Target, the bacterial endoribonuclease YbeY: MPLLINDSNIKIKSINKTLLKKTLIKTMEYLNIENRHIDITFINDSQMKMLNRKYAKKNISTDVLSFSVEGYDKELLGNIFISLNYAKKNTFNNSNSLVKEVKILCIHGILHLLGYDHSNKKSEKVMFDLQEKLYEKFR

Starting binder, a nanobody (VHH): QVQLQESGGGLVEAGGSLRLSCLGSGLISSFFRLGWFRQAPGKEREFVASIIPLLDITNYADSVKGRFTISRDNAKNTVYLQMSSLKPEDTAVYYCAGVRVGRLAVWGQGTQVTVSS

Here is the predicted structure of the unmutated complex.
Amino acid sequence: MPLLINDSNIKIKSINKTLLKKTLIKTMEYLNIENRHIDITFINDSQMKMLNRKYAKKNISTDVLSFSVEGYDKELLGNIFISLNYAKKNTFNNSNSLVKEVKILCIHGILHLLGYDHSNKKSEKVMFDLQEKLYEKFR
Amino acid sequence: QVQLQESGGGLVEAGGSLRLSCLGSGLISSFFRLGWFRQAPGKEREFVASIIPLLDITNYADSVKGRFTISRDNAKNTVYLQMSSLKPEDTAVYYCAGVRVGRLAVWGQGTQVTVSS
């Protein structure tokens, strides 16, 4: 399965998972990773804090974390963890729909798995320009 | 170096159950992700189930959802795959595998499961 959307931990009833998966598969095709597998898991704030405490060091994130894996499954690119609660808070703060916020976080996580970062102004511009292009192209 | 060793495979009739075990030589809680894979003759190895020990979050391939359960017992340093309602299509070599962040994955040697009709 090239893309797994795991909501067994936290259900995403207000989001059409089939449509989300379709959009993300098109995104992966554009990025030439359609044959790779990605596990996207929705978590609560406590679970996000546990991941940050154990793995993130100083690069703490409250909305999305990505973990690349190696040699576990030849096709597996990695895991993306998304805080649904943080995405909901963002809809209040910036007037985006929840589905838009979740799509943006998924794309952001995919780009991190591919090695993009935003550690300086140049890398930030490259990553966010691509993120915006992908969202608009496959929204 | 952490090693993983599977056990519990065997011959079982369709509709039956088996429990596979994966014993770690080092702490299984040190893995970011542990899971089960299987490979039938002439086929590619495929994902079956996984667990993220830190969060106790599990995931399953669609083909086994509702029939298989992954779990762990930290006291025994073991990950389990409980298989029920077995079908001939479940016949494969089953592998336990795990990955720690920033390190190459570790694989067991595999255990054969054969489901007869």
């Amino acid at each position: 399965m090239p893309l797994l959307i795991n909501d067994s931990n936290i259900k995403i009833k207000s989001i059409n998972k089939t449509l989300l998966k379709k959009t993300l598969i098109k995104t992966m095709e554009y990025l030439n990773i359609e044959n790779r597998h990605i596990d996207i898991t929705f978590i609560n704030d406590s679970q996000m804090k546990m991941l940050n405490r154990k793995y993130a060091k100083k690069n703490i994130s409250t909305d999305v974390l990505s973990f690349s894996v190696e040699g576990y499954d030849k096709e597996l690119l990695g895991n993306i963890f998304i805080s649904l609660n943080y995405a909901k808070k963002n809809t209040f703060n910036n007037s985006n729909s929840l589905v838009k916020e979740v799509k943006i976080l998924c794309i952001h996580g995919i780009l991190h798995l591919l090695g993009y970062d935003h550690s300086n102004k140049k890398s930030e511009k490259v990553m966010f320009d691509l993120q915006e292009k992908l969202y608009e192209k496959f929204r | 170096q952490v090693q993983l060793q599977e056990s519990g495979g065997g011959l079982v009739e369709a509709g039956g159950s088996l429990r596979l075990s994966c014993l770690g030589s080092g702490l299984i809680s040190s893995f970011f992700r542990l899971g089960w894979f299987r490979q039938a003759p002439g086929k590619e190895r495929e994902f079956v189930a996984s667990i993220i020990p830190l969060l106790d979050i599990t995931n399953y391939a669609d083909s086994v959802k509702g029939r298989f359960t992954i779990s762990r017992d930290n006291a025994k340093n073991t990950v389990y795959l409980q298989m029920s309602s077995l079908k001939p299509e479940d016949t494969a070599v089953y592998y336990c595998a795990g990955v720690r962040v920033g390190r190459l994955a570790v694989w067991g040697q595999g255990t054969q499961v054969t489901v007869s009709s």

The site on YbeY combines a helical patch (Q47, M50, L51, K54, Y55), strand residues including D39, T41, F67, N79 and F81, and a loop running from V69 to L76. In the starting model, the binder's CDR2 rests on the helical patch and nearby strands, CDR1 sits over the strands, and CDR3 follows the loop. Residues are numbered sequentially along each chain, without an antibody numbering scheme.

All structures and binding effects here come from computation, and none is an experimental finding. Each candidate is compared with the parent sequence, the best design up to that point.

Problem: Could you check whether L55N, in CDR2, gives the target a stronger partner than the parent sequence?

Solution: No, it is predicted to give a far weaker one, and the parent stays. The binder's L55 lies against target Q47, M50 and L51, whereas the asparagine candidate has no reliable modelled pose. A short polar amide is probably a poor substitute for leucine on this largely nonpolar patch.

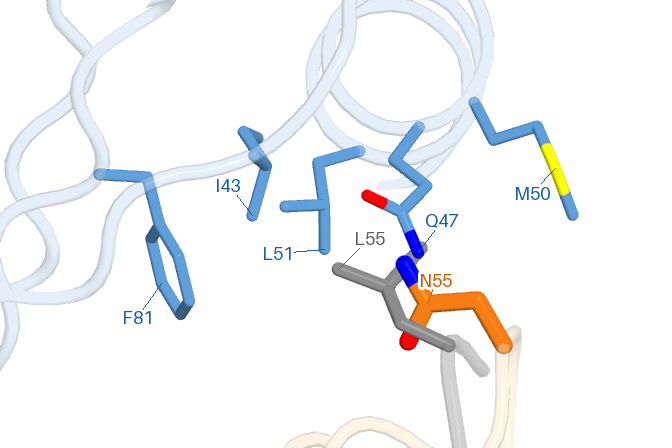
L55N beside target Q47, M50 and L51, with the old side chain gray, the new one orange and target residues blue. These views use one predicted model apiece and draw its polar contacts as dashes; the text counts only contacts that most of the models share.

Problem: How do L55V and I57L, together in CDR2, look for binding?

Solution: Very poor; predicted binding deteriorates sharply, so neither is kept. In the parent, L55 covers the helical patch and I57 contacts target N9 and T41. The candidate cannot be placed with confidence. Both replacements stay hydrophobic, suggesting that reach or branching matters, but their effects cannot be separated.

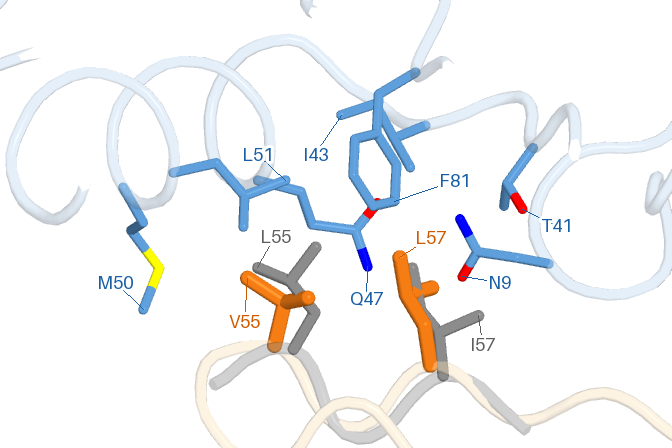
L55V and I57L with target N9, T41, Q47, M50 and L51.

Problem: Do the CDR3 replacements V101F and A105N give this binder better affinity than the parent has?

Solution: No, predicted affinity is poorer, and the parent stands. Phenylalanine at 101 meets the same target residues as valine, Y55 and F67. A105 has a backbone-to-backbone hydrogen bond with target E70 and lies against G71 and Y72, while asparagine only grazes V69 and Y72. That loosened hold may explain the loss, though the larger ring at 101 could also contribute.

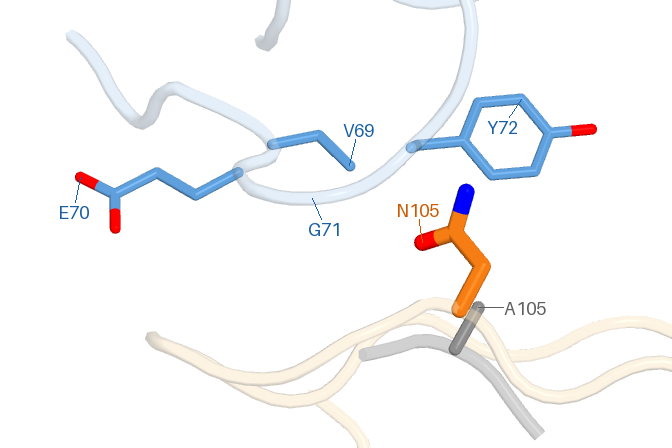
A105N with target V69, E70, G71 and Y72.

Problem: Should the pairing of F32L in CDR1 and R103E in CDR3 be avoided?

Solution: No, it boosts predicted binding, and both replacements enter the parent sequence. Leucine at 32 keeps phenylalanine's contacts with target Y55, F67, N79 and F81, giving up V69. Residue 103 goes from brushing target E70 to hydrogen bonding with it, backbone to backbone.

Elsewhere, the binder's R33 gains packing against target D39 and a hydrogen bond to T41, and its R45 forms a salt bridge with E75, while its N59 loses a hydrogen bond to D39. The interface seems to settle differently, but this candidate alone cannot show which replacement is responsible.

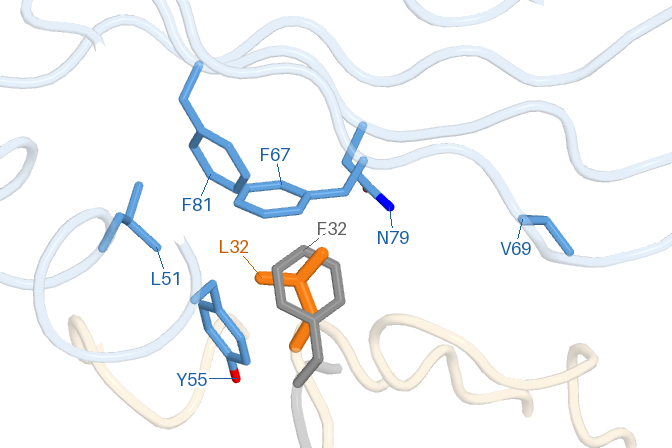
F32L among target Y55, F67, V69, N79 and F81.

Problem: Up, down, or flat: binding after L104T in CDR3?

Solution: Down, the model predicts, so leucine stays. L104 only skims target E70 and G71, and threonine similarly skims V69 and E70. The binder's framework residue W107 also loses contact with target L76. The effect may be indirect, perhaps through the shape of CDR3.

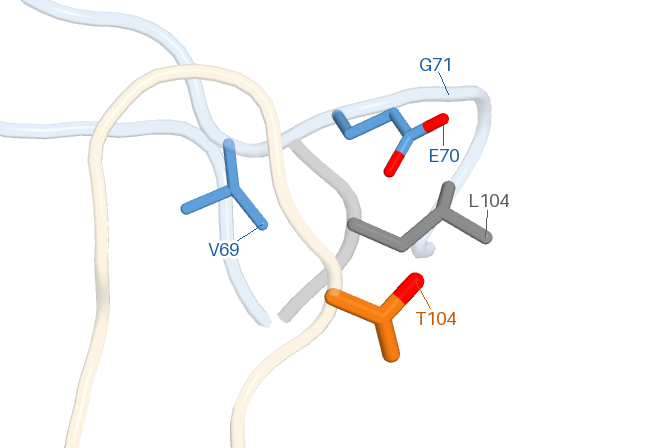
L104T near target V69, E70 and G71.

Problem: Does the target find a stronger partner when CDR2 carries L54R and L55F?

Solution: No, a much weaker one is predicted, and both are discarded. The two parent leucines share target M50 and L51, with L54 also reaching K54 and L55 reaching Q47. No dependable pose emerges for the candidate. Arginine would bring positive charge near target K54, and phenylalanine may be too bulky; either could be the cause.

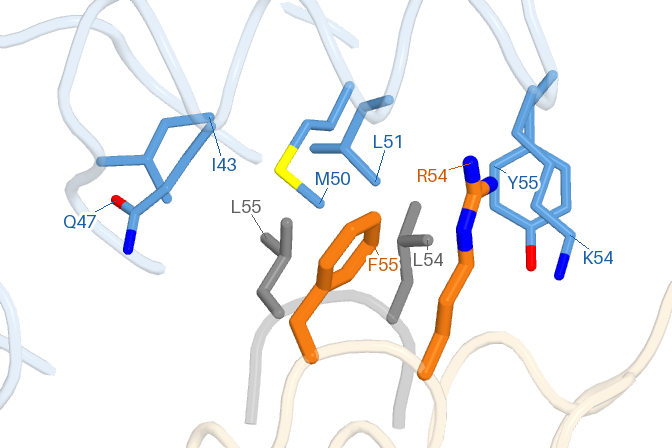
L54R and L55F laid onto the parent's pose, with target Q47, M50, L51 and K54.

Problem: How does G102R, in CDR3, look for binding?

Solution: Promising: predicted binding improves, and R102 is carried forward. Glycine makes only glancing contact with target E70, and arginine makes equally light contact with E70 and Y55. Attraction to the acidic E70 is conceivable, but no salt bridge appears, and the contacts do not explain the gain.

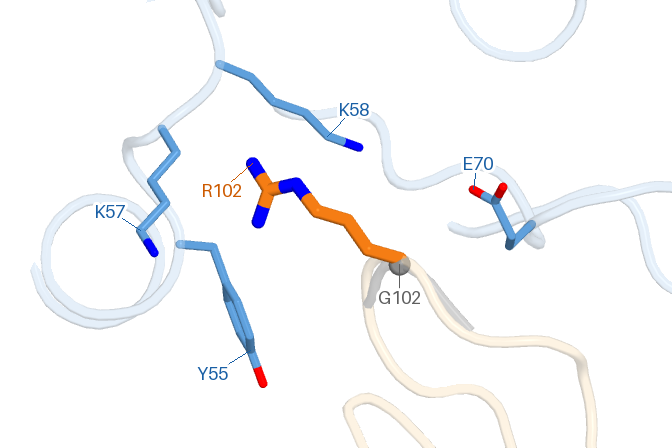
G102R near target Y55, K57, K58 and E70.

Problem: Does R102N, at the same CDR3 position, give better affinity than the parent has?

Solution: No, computed affinity is far poorer, and arginine remains. Asparagine trades the light contacts with target Y55 and E70 for a backbone-to-backbone hydrogen bond with S68. The binder's K65 also ceases to sit near the like-charged target K17. Both changes sound helpful, so they leave the loss unexplained: an extra hydrogen bond does not guarantee a better design.

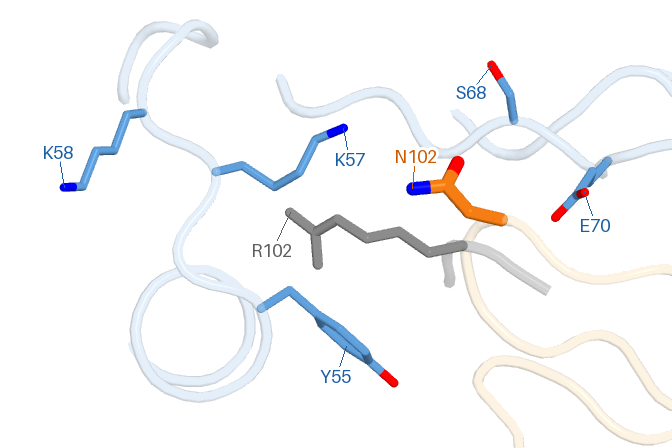
R102N with target Y55, S68 and E70.

Problem: Should V99R with R102G, both in CDR3, be avoided?

Solution: Yes, predicted binding drops steeply, and the parent is unchanged. V99 rests on target V69 and R102 lightly meets Y55 and E70, but the candidate yields no trustworthy pose. Returning to glycine undoes an earlier gain. Since earlier designs dock with G102, however, the long, charged arginine against nonpolar V69 is a likely additional problem.

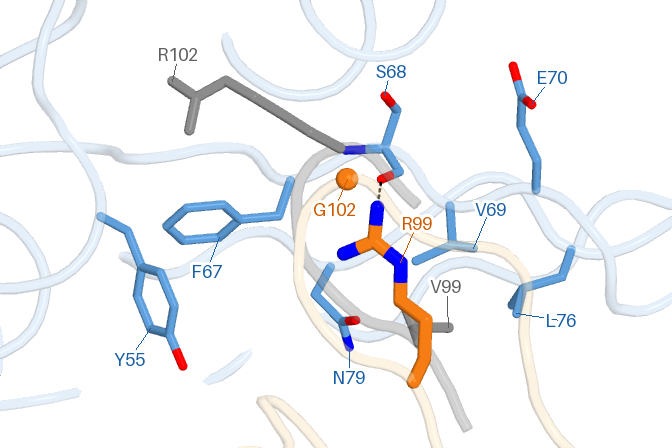
V99R and R102G with target Y55, F67, V69 and E70.

Problem: Up, down, or flat: binding after R102W in CDR3?

Solution: Down in the prediction, so R102 is retained. Tryptophan packs against target Y55 and K57, where arginine only brushes Y55 and E70. Meanwhile, the binder's F37 loses contact with target H37. More local contact may come at the expense of fit elsewhere, though the preference for arginine remains unclear.

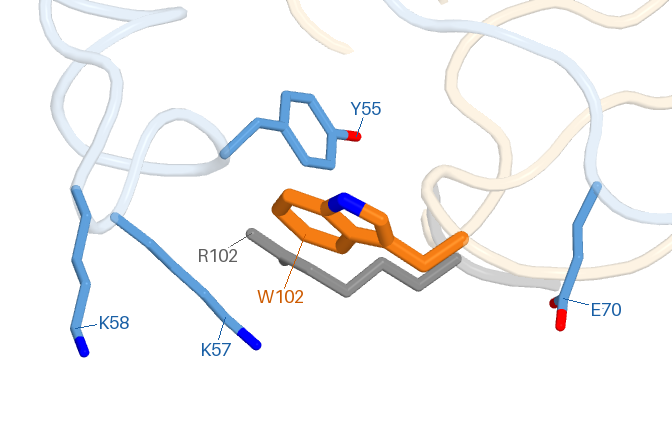
R102W near target Y55, K57, K58 and E70.

Problem: Could you check whether L55E, in CDR2, makes a stronger partner for the target?

Solution: No, the model predicts a weaker one, and leucine stays. Glutamate touches and hydrogen bonds to target Q47 but gives up M50 and L51. The binder's R33 loses its hydrogen bonds to target T41 and N79, and its L54 leaves target K54, although its I52 gains contact with T41. The new polar bond apparently cannot repay the lost hydrophobic packing.

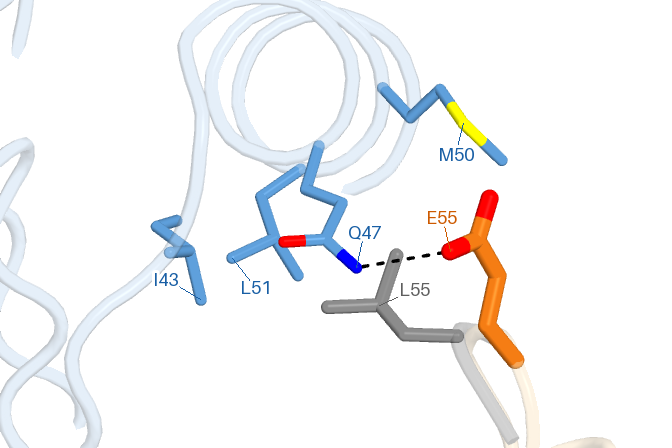
L55E beside target Q47, M50 and L51.

Problem: How does L32G, in CDR1, look for binding?

Solution: Very poor; modelled binding falls a long way, and the replacement is dropped. Leucine nestles among target Y55, F67, N79 and F81, while glycine scarcely reaches Y55 and F67. The backbones of binder S29 and F31 gain hydrogen bonds to target Y55, and binder I52 meets T41, but R33 loses its bond to T41. Removing the side chain probably leaves an aromatic pocket empty.

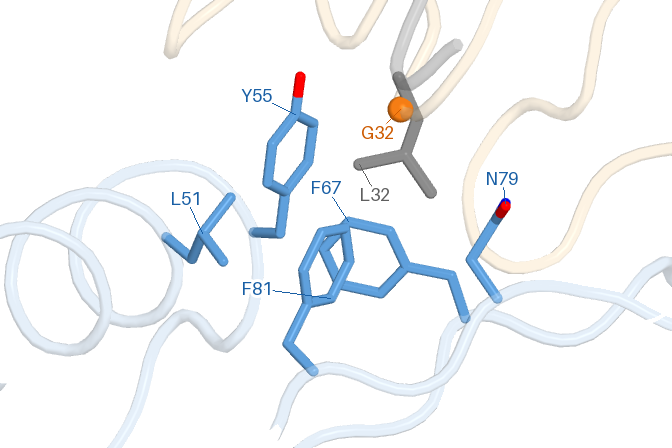
L32G among target Y55, F67, N79 and F81.

Problem: Does L32F, restoring the starting CDR1 residue, give better affinity than the parent has?

Solution: No, predicted affinity is much poorer, so L32 remains. Phenylalanine contacts the same target residues as leucine, but the pose shifts. Binder R33, G35 and F37 pick up target Y72, while R33 loses its bond to T41 and F37 leaves H37 and L76. The larger, rigid ring seems to seat the binder differently. This isolates a preference for leucine in the current parent and suggests that F32L contributes to the earlier paired gain.

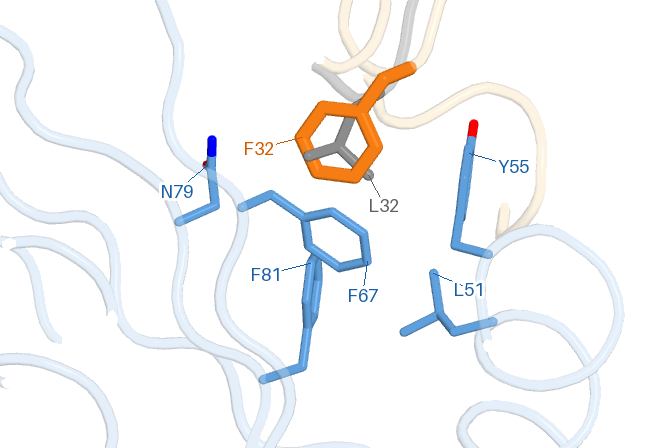
L32F among target Y55, F67, N79 and F81.

Problem: Should R33Y, in CDR1, be avoided?

Solution: No, it strengthens predicted binding and joins the parent sequence. Arginine has a salt bridge with target D39 and hydrogen bonds to T41 and N79. Tyrosine instead hydrogen bonds to target H37 and lies against H37, D39 and N79. Binder F37 also gains contact with target M1, and binder I52 with T41. A flat ring with a polar tip may suit this strand surface well enough to outweigh the lost salt bridge.

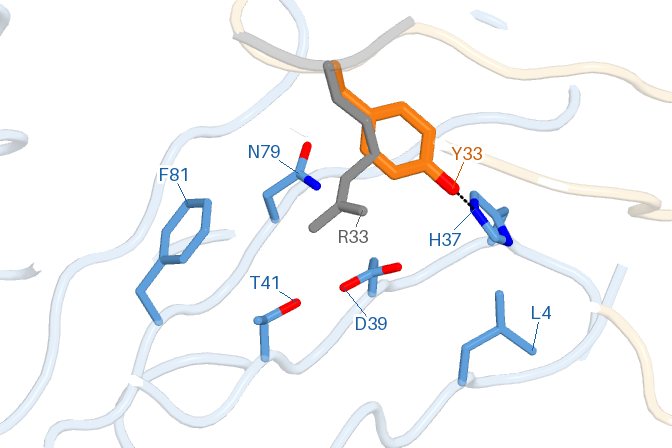
R33Y with target H37, D39, T41 and N79.

Problem: Up, down, or flat: binding after L55M in CDR2?

Solution: Flat, by prediction, so the parent keeps leucine. Methionine preserves contact with target Q47 and L51 and exchanges M50 for F81. Its flexible, nonpolar chain plausibly covers the patch about as well.

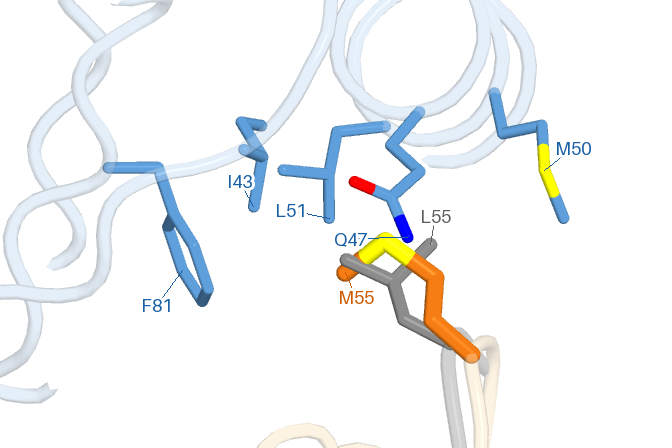
L55M with target Q47, M50, L51 and F81.

The best design overall carries F32L, R33Y, G102R and R103E. It has a confidently modelled interface and is predicted to bind far better than the starting nanobody.

Final sequence: QVQLQESGGGLVEAGGSLRLSCLGSGLISSFLYLGWFRQAPGKEREFVASIIPLLDITNYADSVKGRFTISRDNAKNTVYLQMSSLKPEDTAVYYCAGVRVRELAVWGQGTQVTVSS

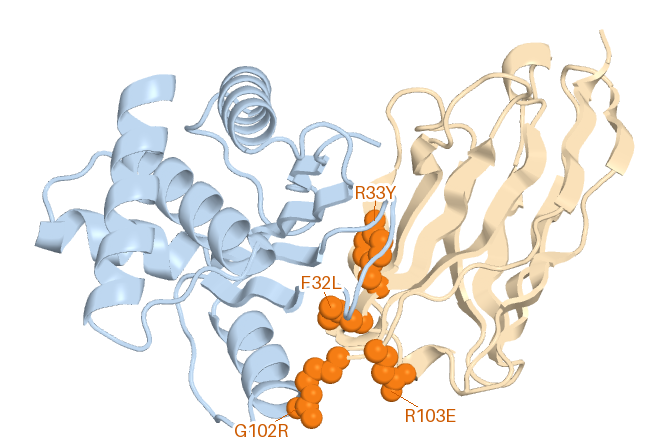
The final complex, with the target pale blue, the binder pale orange and side chains that differ from the start as orange spheres.

For this target, the predictions favor well-fitted hydrophobic side chains at the center of the interface. Binder position 32 prefers leucine to glycine or phenylalanine in the pocket of target Y55, F67, N79 and F81. Position 33 prefers tyrosine to arginine over target H37, D39 and N79. On the helical patch, position 55 accepts leucine or methionine, while asparagine and glutamate are best avoided.

Binder L54, I57, V99, V101 and A105 supply further nonpolar contact and are reasonable to keep, although each is replaced only in combination. In CDR3, the predictions also favor arginine at 102 and leucine over threonine at 104, despite their sparse contacts. E103 holds target E70 through its backbone, but its separate contribution is untested. Above all, the predictions discourage trading a snug nonpolar fit for a single hydrogen bond, or adding bulk that shifts the rest of the interface.